The target is a phage head closure protein from Paraburkholderia, or possibly one domain of it: MRIGDFNQRATLQAPDDGREEGGQPSTQWVDVAKGVPCNVLANTGRAQIAAGADVSIVQASVRVRWRTDVTAGMRLVSGGATFSIKAVLPDFAKRNFVDLVCEVID

The starting binder is a nanobody (VHH) of 115 residues: EVQLVESGGGLVQAGESLRLSCAASGSIASFPVVGWYRQPPGKQREGVAAIYGEVGTKYAESVKGRFAISKANAKNTVYLQMNSLRPEDTAVYYCKVYVGGRWYWGQGTQVTVSS

Here is the predicted structure of the unmutated complex.
């Protein structure tokens, strides 16, 4: 892994269906890690047909340093963009990085 | 998939302490969120305390200063130390974790605080 490949920073968030005091339901995002070094490797738009409807999906591959606490359903926030994590592809052989297959959300 | 088993509940008097334990079948070091929730009688389930990855812990306002969440990664166990218990802390307490895109819940353990 080259030094400098991780030239961006993102906040890693998990969905929190937990309750504030008073029992009111809310879907909120909570920070799990801040300042996560990352690199957006690709940003590819594609059209996808699902169940009789066309859906445009913008994908990005986001690389982070090796970690084991990232799962599908989490998201990365960097700059003005939000990356919804759909799949986690760890570098099991060398444990240098984890590639995250993401949908871009604005 | 992930199984969670709570223990340590019971009947105590106001002002006393309890420690709850939650044993997990998976490696809790890899869980982005671990926490405790409770359901008081006749009320909706509410968050009590949680550990969020690297950023730390969060507590419900009603338990700050009295409850402490911790985890022992080597034992795959999450703890809730409950001090200065009050009757309004009476509830079923649930361990809850986020991993693999899902939330997993334990079976719950009853805590009853008598005045």
């Amino acid at each position: 892994m080259r030094i400098g490949d991780f030239n961006q920073r993102a906040t890693l968030q998990a969905p929190d269906d937990g309750r504030e005091e008073g029992g009111q339901p809310s879907t909120q995002w909570v920070d799990v890690a801040k300042g996560v070094p990352c690199n957006v490797l690709a940003n590819t738009g594609r059209a996808q047909i699902a169940a009789g409807a066309d859906v445009s999906i913008v994908q990005a591959s986001v690389r982070v340093r090796w970690r084991t606490d990232v799962t599908a359903g989490m998201r990365l926030v960097s700059g003005g963009a939000t990356f919804s994590i759909k799949a986690v592809l760890p570098d099991f052989a060398k444990r240098n990085f984890v590639d995250l297959v993401c949908e871009v959300i604005d | 998939e992930v199984q969670l088993v709570e223990s340590g509940g019971g009947l105590v008097q106001a002002g006393e302490s309890l420690r709850l334990s939650c044993a997990a079948s998976g490696s809790i070091a890899s869980f982005p969120v671990v926490g405790w929730y409770r359901q008081p009688p006749g009320k909706q389930r509410e968050g009590v305390a949680a550990i969020y990855g690297e950023v730390g812990t969060k507590y419900a306002e009603s338990v700050k200063g009295r409850f402490a969440i911790s985890k022992a990664n080597a034992k795959n166990t999450v703890y809730l130390q409950m001090n200065s218990l009050r009757p309004e802390d009476t509830a079923v307490y649930y361990c809850k974790v986020y991993v693999g895109g899902r939330w997993y819940w334990g079976q719950g353990t009853q805590v009853t605080v008598s005045s």

The site centres on the target's strand residues A14, P15, V30 to A33 and M74. Around them, loops supply acidic D16, D17 and D69, basic R67, and uncharged T68, T71 and A72. Numbering runs sequentially along each chain and follows no antibody scheme.

Every judgement of binding here comes from a predicted interface, so structures and outcomes alike are computed, not measured. Each trial is built on and compared with the current lead, initially the starting binder.

## Trial 1: E54D+Y98T

The binder's E54, in CDR2, forms a backbone hydrogen bond with target V32, packs against A33 and makes a salt bridge with R67, close to the like-charged D69. The binder's Y98, in CDR3, rests on target A14 and P15 and hydrogen-bonds to the backbone of A72.

The E54D+Y98T variant's predicted affinity sinks below the current lead's, and no reliable pose emerges. Both side chains are shortened, so either could be responsible.

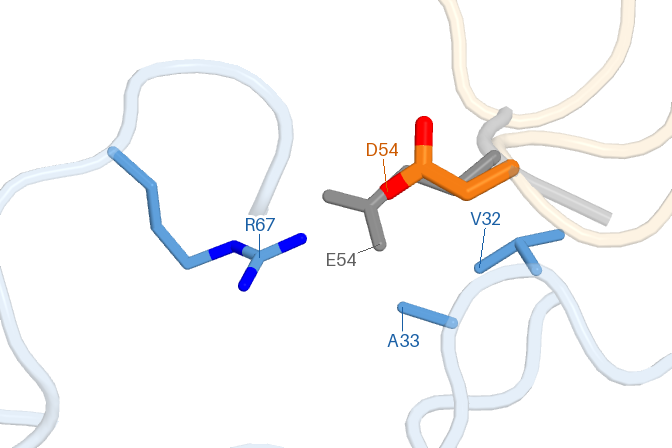
E54D is shown beside target V32, A33 and R67, with the old side chain gray, the new one orange and target residues blue. Throughout, dashed lines are the polar contacts of just the one model drawn; the description keeps to bonds found in a majority of the models.

## Trial 2: Y52D+W103R

In CDR2, the binder's Y52 hydrogen-bonds to target D16 and packs against target V30. Its W103, in CDR3, lies across target P15, D16 and D17.

Applied to this binder, Y52D+W103R is predicted to be strongly detrimental, and the variant cannot be placed with confidence. Replacing two rings with charged groups probably sacrifices packing, though the separate effects are unknown.

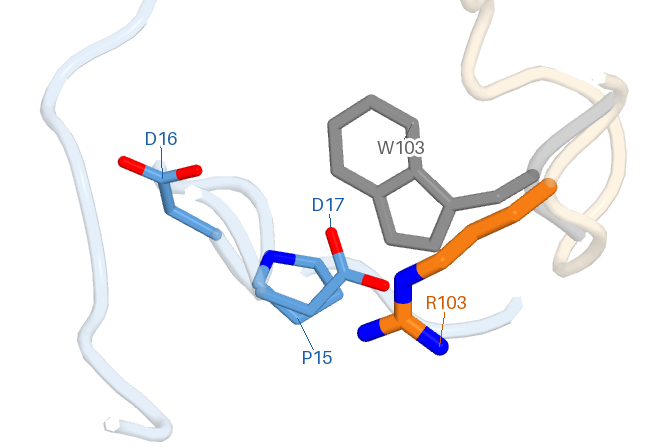
W103R appears beside target P15, D16 and D17, with the variant laid onto the earlier design's pose.

## Trial 3: V55W

The binder's V55, in CDR2, sits against target D31, V32 and A33 and shares a backbone hydrogen bond with that V32.

The call for V55W is that predicted binding is sharply down. No convincing complex forms in the model. Backbone pairing holds the chains close here, which may leave too little room for tryptophan.

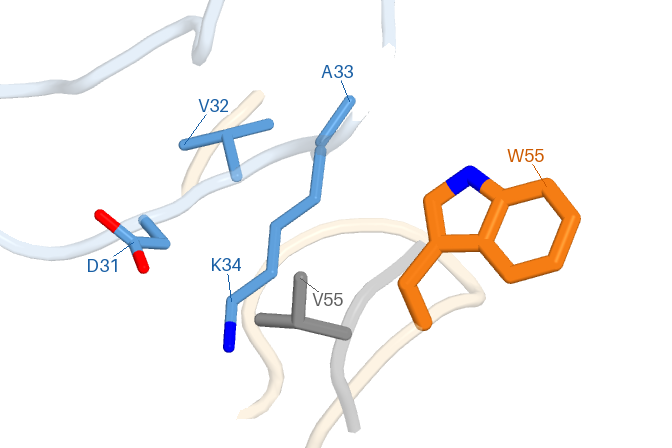
V55W is overlaid on the earlier design's pose, next to target D31, V32, A33 and K34.

## Trial 4: G100E

The binder's G100, in CDR3, only grazes target T71 and A72.

The G100E variant's modelled affinity falls below the current lead's, and its position on the target is uncertain. Glycine allows backbone angles that other residues resist, so the loop may depend on it despite its light contact.

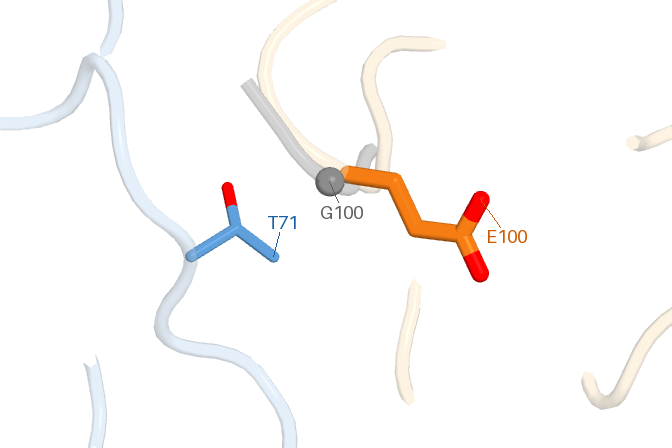
G100E is shown with target T71.

## Trial 5: S30A+Y52I

The binder's S30, in CDR1, packs against target T68 and hydrogen-bonds to it. The binder's Y52 contacts target D16 and V30.

S30A+Y52I is predicted to be very damaging to binding, with no dependable pose. The swaps remove two hydroxyl groups and an aromatic ring together, so the loss cannot be assigned to one feature.

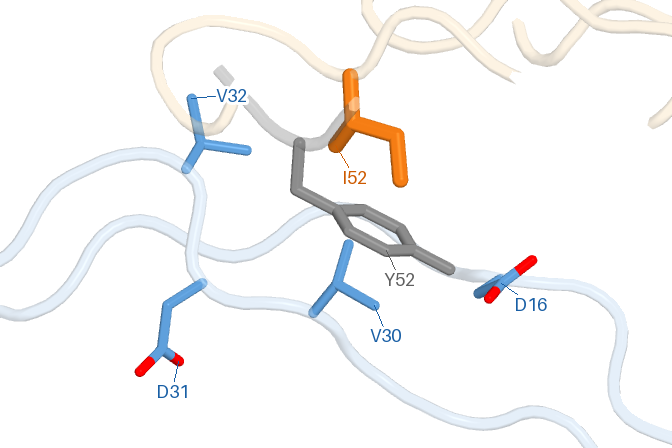
Y52I is drawn among target D16, V30, D31 and V32.

## Trial 6: K96Y

At the base of CDR3, the binder's K96 forms a salt bridge with target D17.

For K96Y, computed binding is steeply down, and the model finds no settled arrangement. Tyrosine is neutral and bulky, so the likely cost is the lost charge pairing with this acidic loop, perhaps with some crowding.

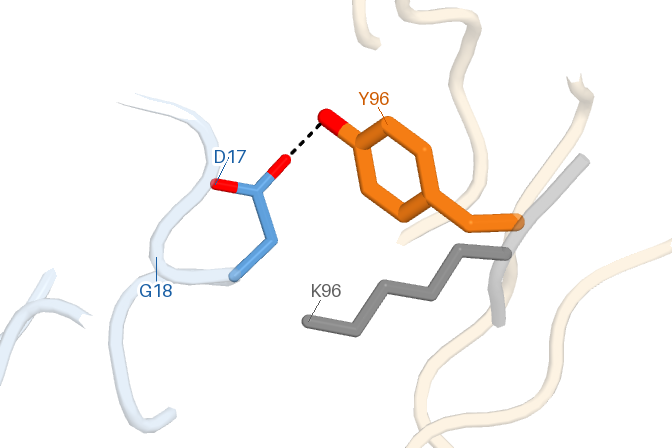
K96Y is shown near target D17 and G18.

## Trial 7: G100V

This swap puts a branched, nonpolar side chain on the binder's G100, which brushes target T71 and A72.

The G100V variant's affinity is expected to drop below the current lead's. Its pose is again unreliable. Since valine and glutamate both lose ground, limited space or a need for glycine's flexibility is a better explanation than charge.

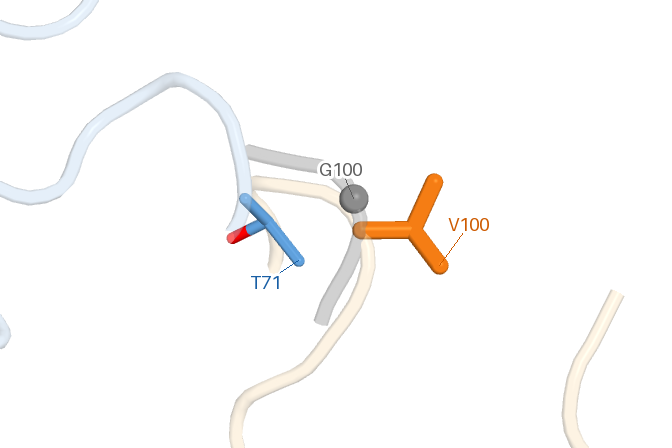
G100V appears beside target T71.

## Trial 8: Y98S

The binder's Y98 covers target A14 and P15 while hydrogen-bonding to the backbone of A72.

On its own, Y98S is predicted to be detrimental, and the variant lacks a trustworthy pose. Serine keeps a hydroxyl but has neither the reach nor the flat surface of tyrosine. The same shortfall could account for the result with threonine in trial 1.

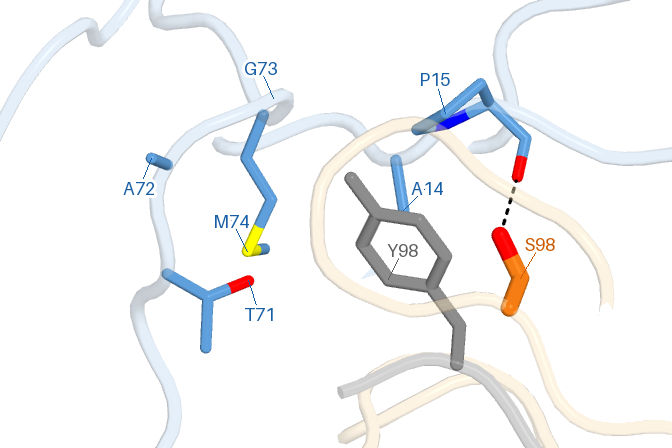
Y98S is shown with target A14, P15, T71, A72, G73 and M74.

## Trial 9: G53T

The binder's G53, in CDR2, makes only glancing contact with target V32.

The prediction for G53T is that binding is down, with no well-defined placement. A branched side chain may distort the loop just where the binder's E54 and V55 pair with the target backbone.

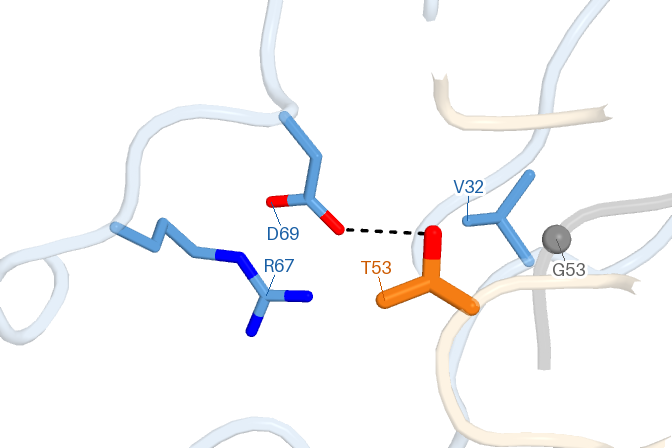
G53T is drawn near target V32, R67 and D69.

## Trial 10: V99L

The binder's V99, in CDR3, lies at the edge of the interface, skimming target T71.

The V99L variant's predicted affinity stays about level with the current lead's. Leucine also just skims T71. Binder Y98 gains packing on target T71 and G73 and a hydrogen bond to the G73 backbone, but leaves A14, while binder V55 leaves target A33. These shifts may cancel out, and the starting binder remains the current lead.

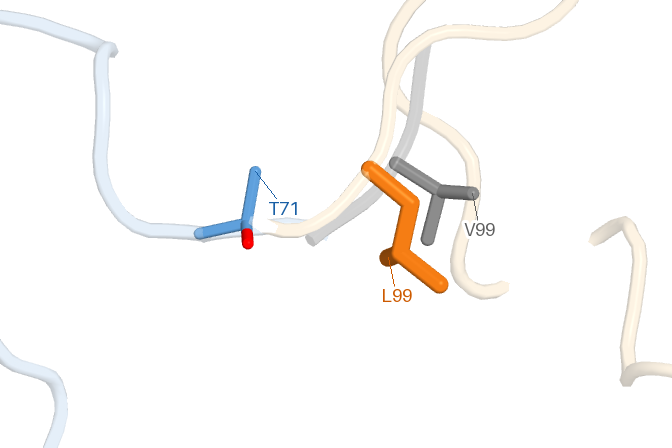
V99L is shown beside target T71.

## Trial 11: W103Y

This swap puts a smaller aromatic in place of the binder's W103, which packs along target P15, D16 and D17.

Applied to this binder, W103Y is predicted to be beneficial, and the variant becomes the current lead. Tyrosine keeps that packing and adds a hydrogen bond to the P15 backbone, a plausible source of the gain. Elsewhere, binder Y98 reaches target M74, although binder V55 loses its backbone bond to target V32 and its contact with A33.

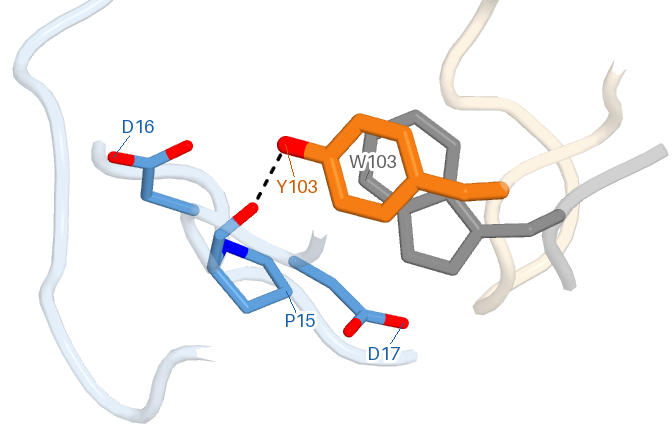
W103Y is drawn against target P15, D16 and D17.

## Trial 12: V33I

The binder's V33, in CDR1, makes faint contact with target A14, V30 and V32.

The call for V33I is that modelled binding is up, so it joins W103Y in the current lead. Isoleucine packs on target V32, and binder V55 regains target A33. The extra carbon probably fills a small gap over this nonpolar strand surface.

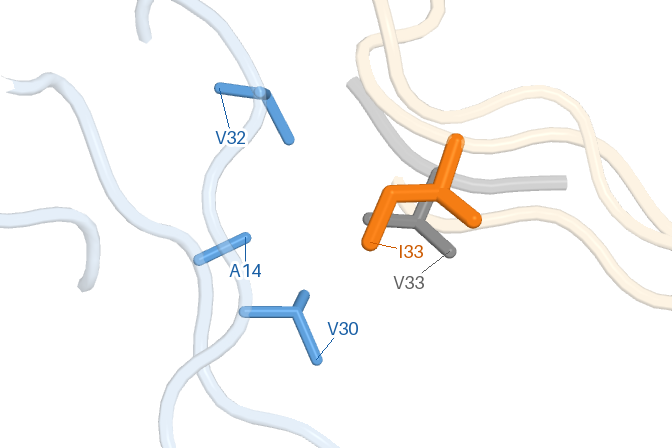
V33I is shown with target A14, V30 and V32.

## Trial 13: Y103G

The binder's Y103 lies on target P15, D16 and D17 and hydrogen-bonds to the P15 backbone.

The Y103G variant's predicted affinity sinks far below the current lead's, and no credible pose remains. Glycine can supply neither the ring's packing nor its hydroxyl. Together with the tryptophan and tyrosine results, this suggests the position needs an aromatic surface.

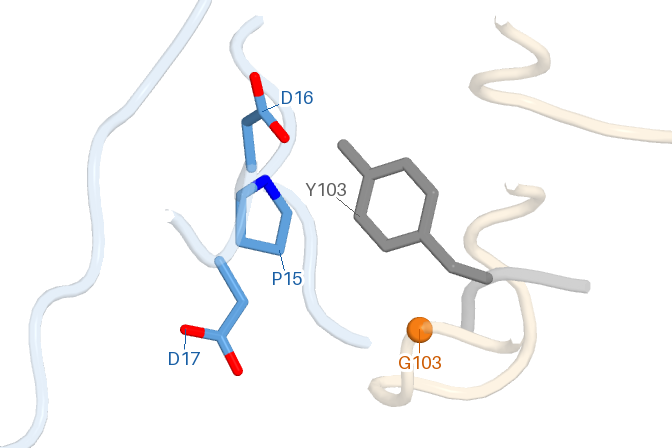
Y103G appears beside target P15, D16 and D17.

## Trial 14: E54D

The binder's E54 still pairs with the backbone of target V32, touches A33 and bridges to R67, with D69 nearby.

By itself, E54D is predicted to be roughly neutral and is not carried forward. Aspartate preserves all these interactions, so either acid seems able to reach R67. That points toward Y98T as the liability in trial 1, although the lead has since changed.

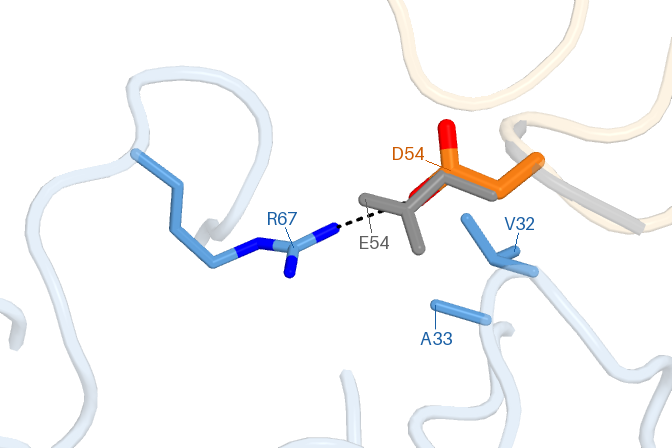
E54D is shown with target V32, A33 and R67.

## Trial 15: Y52S+E54D

In the current lead, the binder's Y52 packs on target V30 without its earlier bond to D16. The binder's E54 contacts target V32, A33 and R67.

For Y52S+E54D, predicted binding is down. S52 only brushes the target strand, and D54 keeps its backbone bond but loses A33 and R67. Binder I33 gains target V30, but binder S30 loses its hydrogen bond to target T68 and binder V55 slips off target A33. Because E54D alone is tolerated, removing the ring probably loosens CDR2, at least alongside the shorter acid.

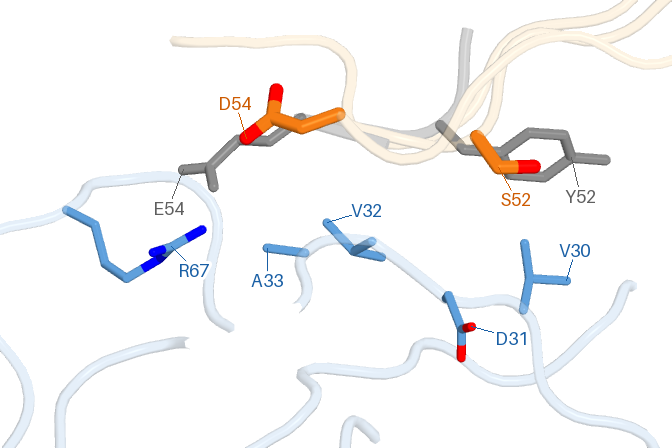
Y52S and E54D are drawn near target V30, D31, V32, A33 and R67.

## Trial 16: P32V

The binder's P32, in CDR1, now rests against target D69 and M74.

The P32V variant's computed affinity rises above the current lead's, and the swap is kept. The new valine packs on target V32 and D69, giving up M74, while binder S30 also comes against target D69. Releasing proline's backbone constraint may let CDR1 settle more closely while staying nonpolar.

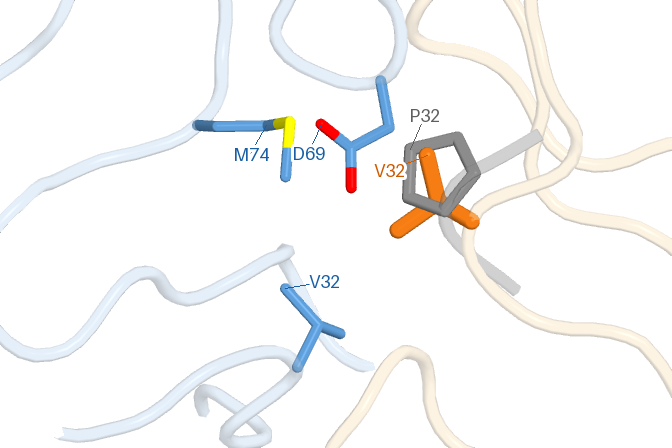
P32V is shown among target V32, D69 and M74.

## Trial 17: S30V+V99T

The binder's S30 hydrogen-bonds to target T68 and packs on D69. Its V99 has no lasting contact with the target.

S30V+V99T is predicted to be beneficial, and both swaps enter the current lead. Binder V30 packs on target T68 and D69 without the hydrogen bond, while binder T99 stays clear of the target. Better packing at position 30 is plausible, but an indirect effect of threonine on CDR3 cannot be excluded.

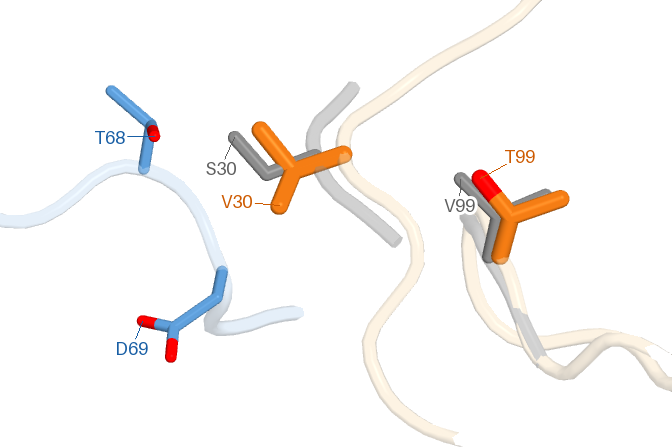
S30V and V99T are shown with target T68 and D69.

## Trial 18: A29S

The binder's A29, in CDR1, makes no persistent contact with the target.

The call for A29S is that predicted binding is flat, and the swap is not kept. Serine also stays off the target, so its hydroxyl probably has nothing there to engage.

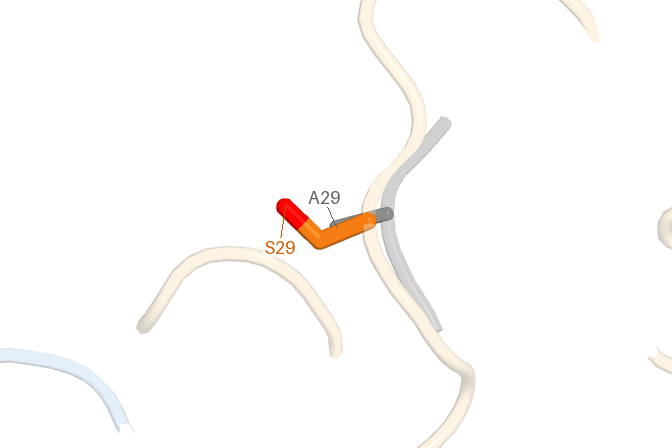
A29S is shown with no target residue close enough to draw.

## Trial 19: Y52S+K96Y

The binder's Y52 packs on target V30, and its K96 pairs with target D17.

The Y52S+K96Y variant's predicted affinity falls below the current lead's. S52 hydrogen-bonds to the backbone of target D31, but Y96 finds no stable partner. Binder I33 gains target V30, binder V30 loses target T68, and the binder's framework R45 approaches the like-charged target R19. The new bond apparently cannot offset losing both ring packing and a salt bridge.

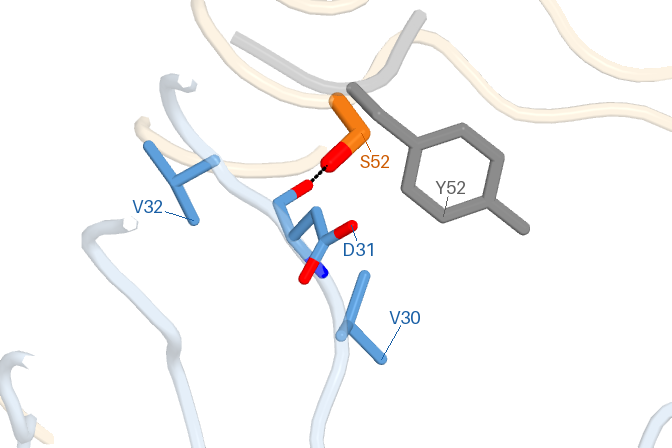
Y52S is drawn beside target V30, D31 and V32.

## The resulting design

The best design overall comes from trial 17 and carries S30V+P32V+V33I+V99T+W103Y. It is predicted to bind far better than the starting binder, though its modelled interface is only moderately confident.

Its sequence is: EVQLVESGGGLVQAGESLRLSCAASGSIAVFVIVGWYRQPPGKQREGVAAIYGEVGTKYAESVKGRFAISKANAKNTVYLQMNSLRPEDTAVYYCKVYTGGRYYWGQGTQVTVSS

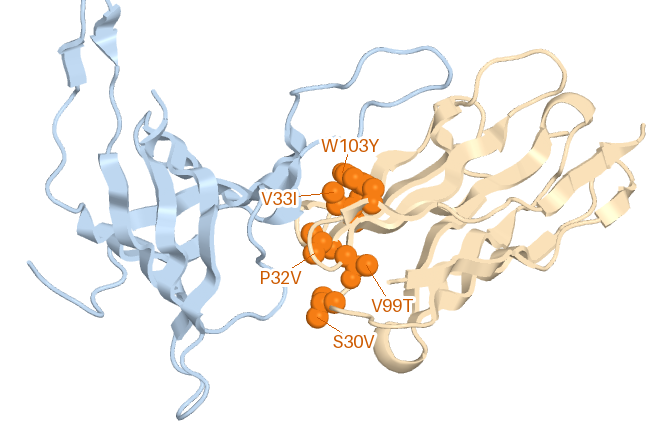
The whole final complex is shown with the target pale blue, the binder pale orange and the side chains that differ from the start as orange spheres.

## What this target wants

The predictions favor modest nonpolar side chains in CDR1: isoleucine at binder position 33 and valine at 32 against target V32, and, less certainly, valine at 30 against target T68 and D69.

In CDR2, they favor tyrosine at 52 over target V30, an acid at 54 facing target R67, and a compact valine at 55 along the target strand. In CDR3, they favor lysine at 96 for target D17, tyrosine at 98 over target A14, P15 and M74, and an aromatic at 103. Tyrosine does best there, hydrogen-bonding to the target's P15 backbone.

Binder positions 29 and 99 appear to tolerate conservative swaps. The predictions argue against stripping the rings from 52, 98 or 103, replacing the positive charge at 96, putting a bulky residue at 55, or adding side chains to the glycines at 53 and 100.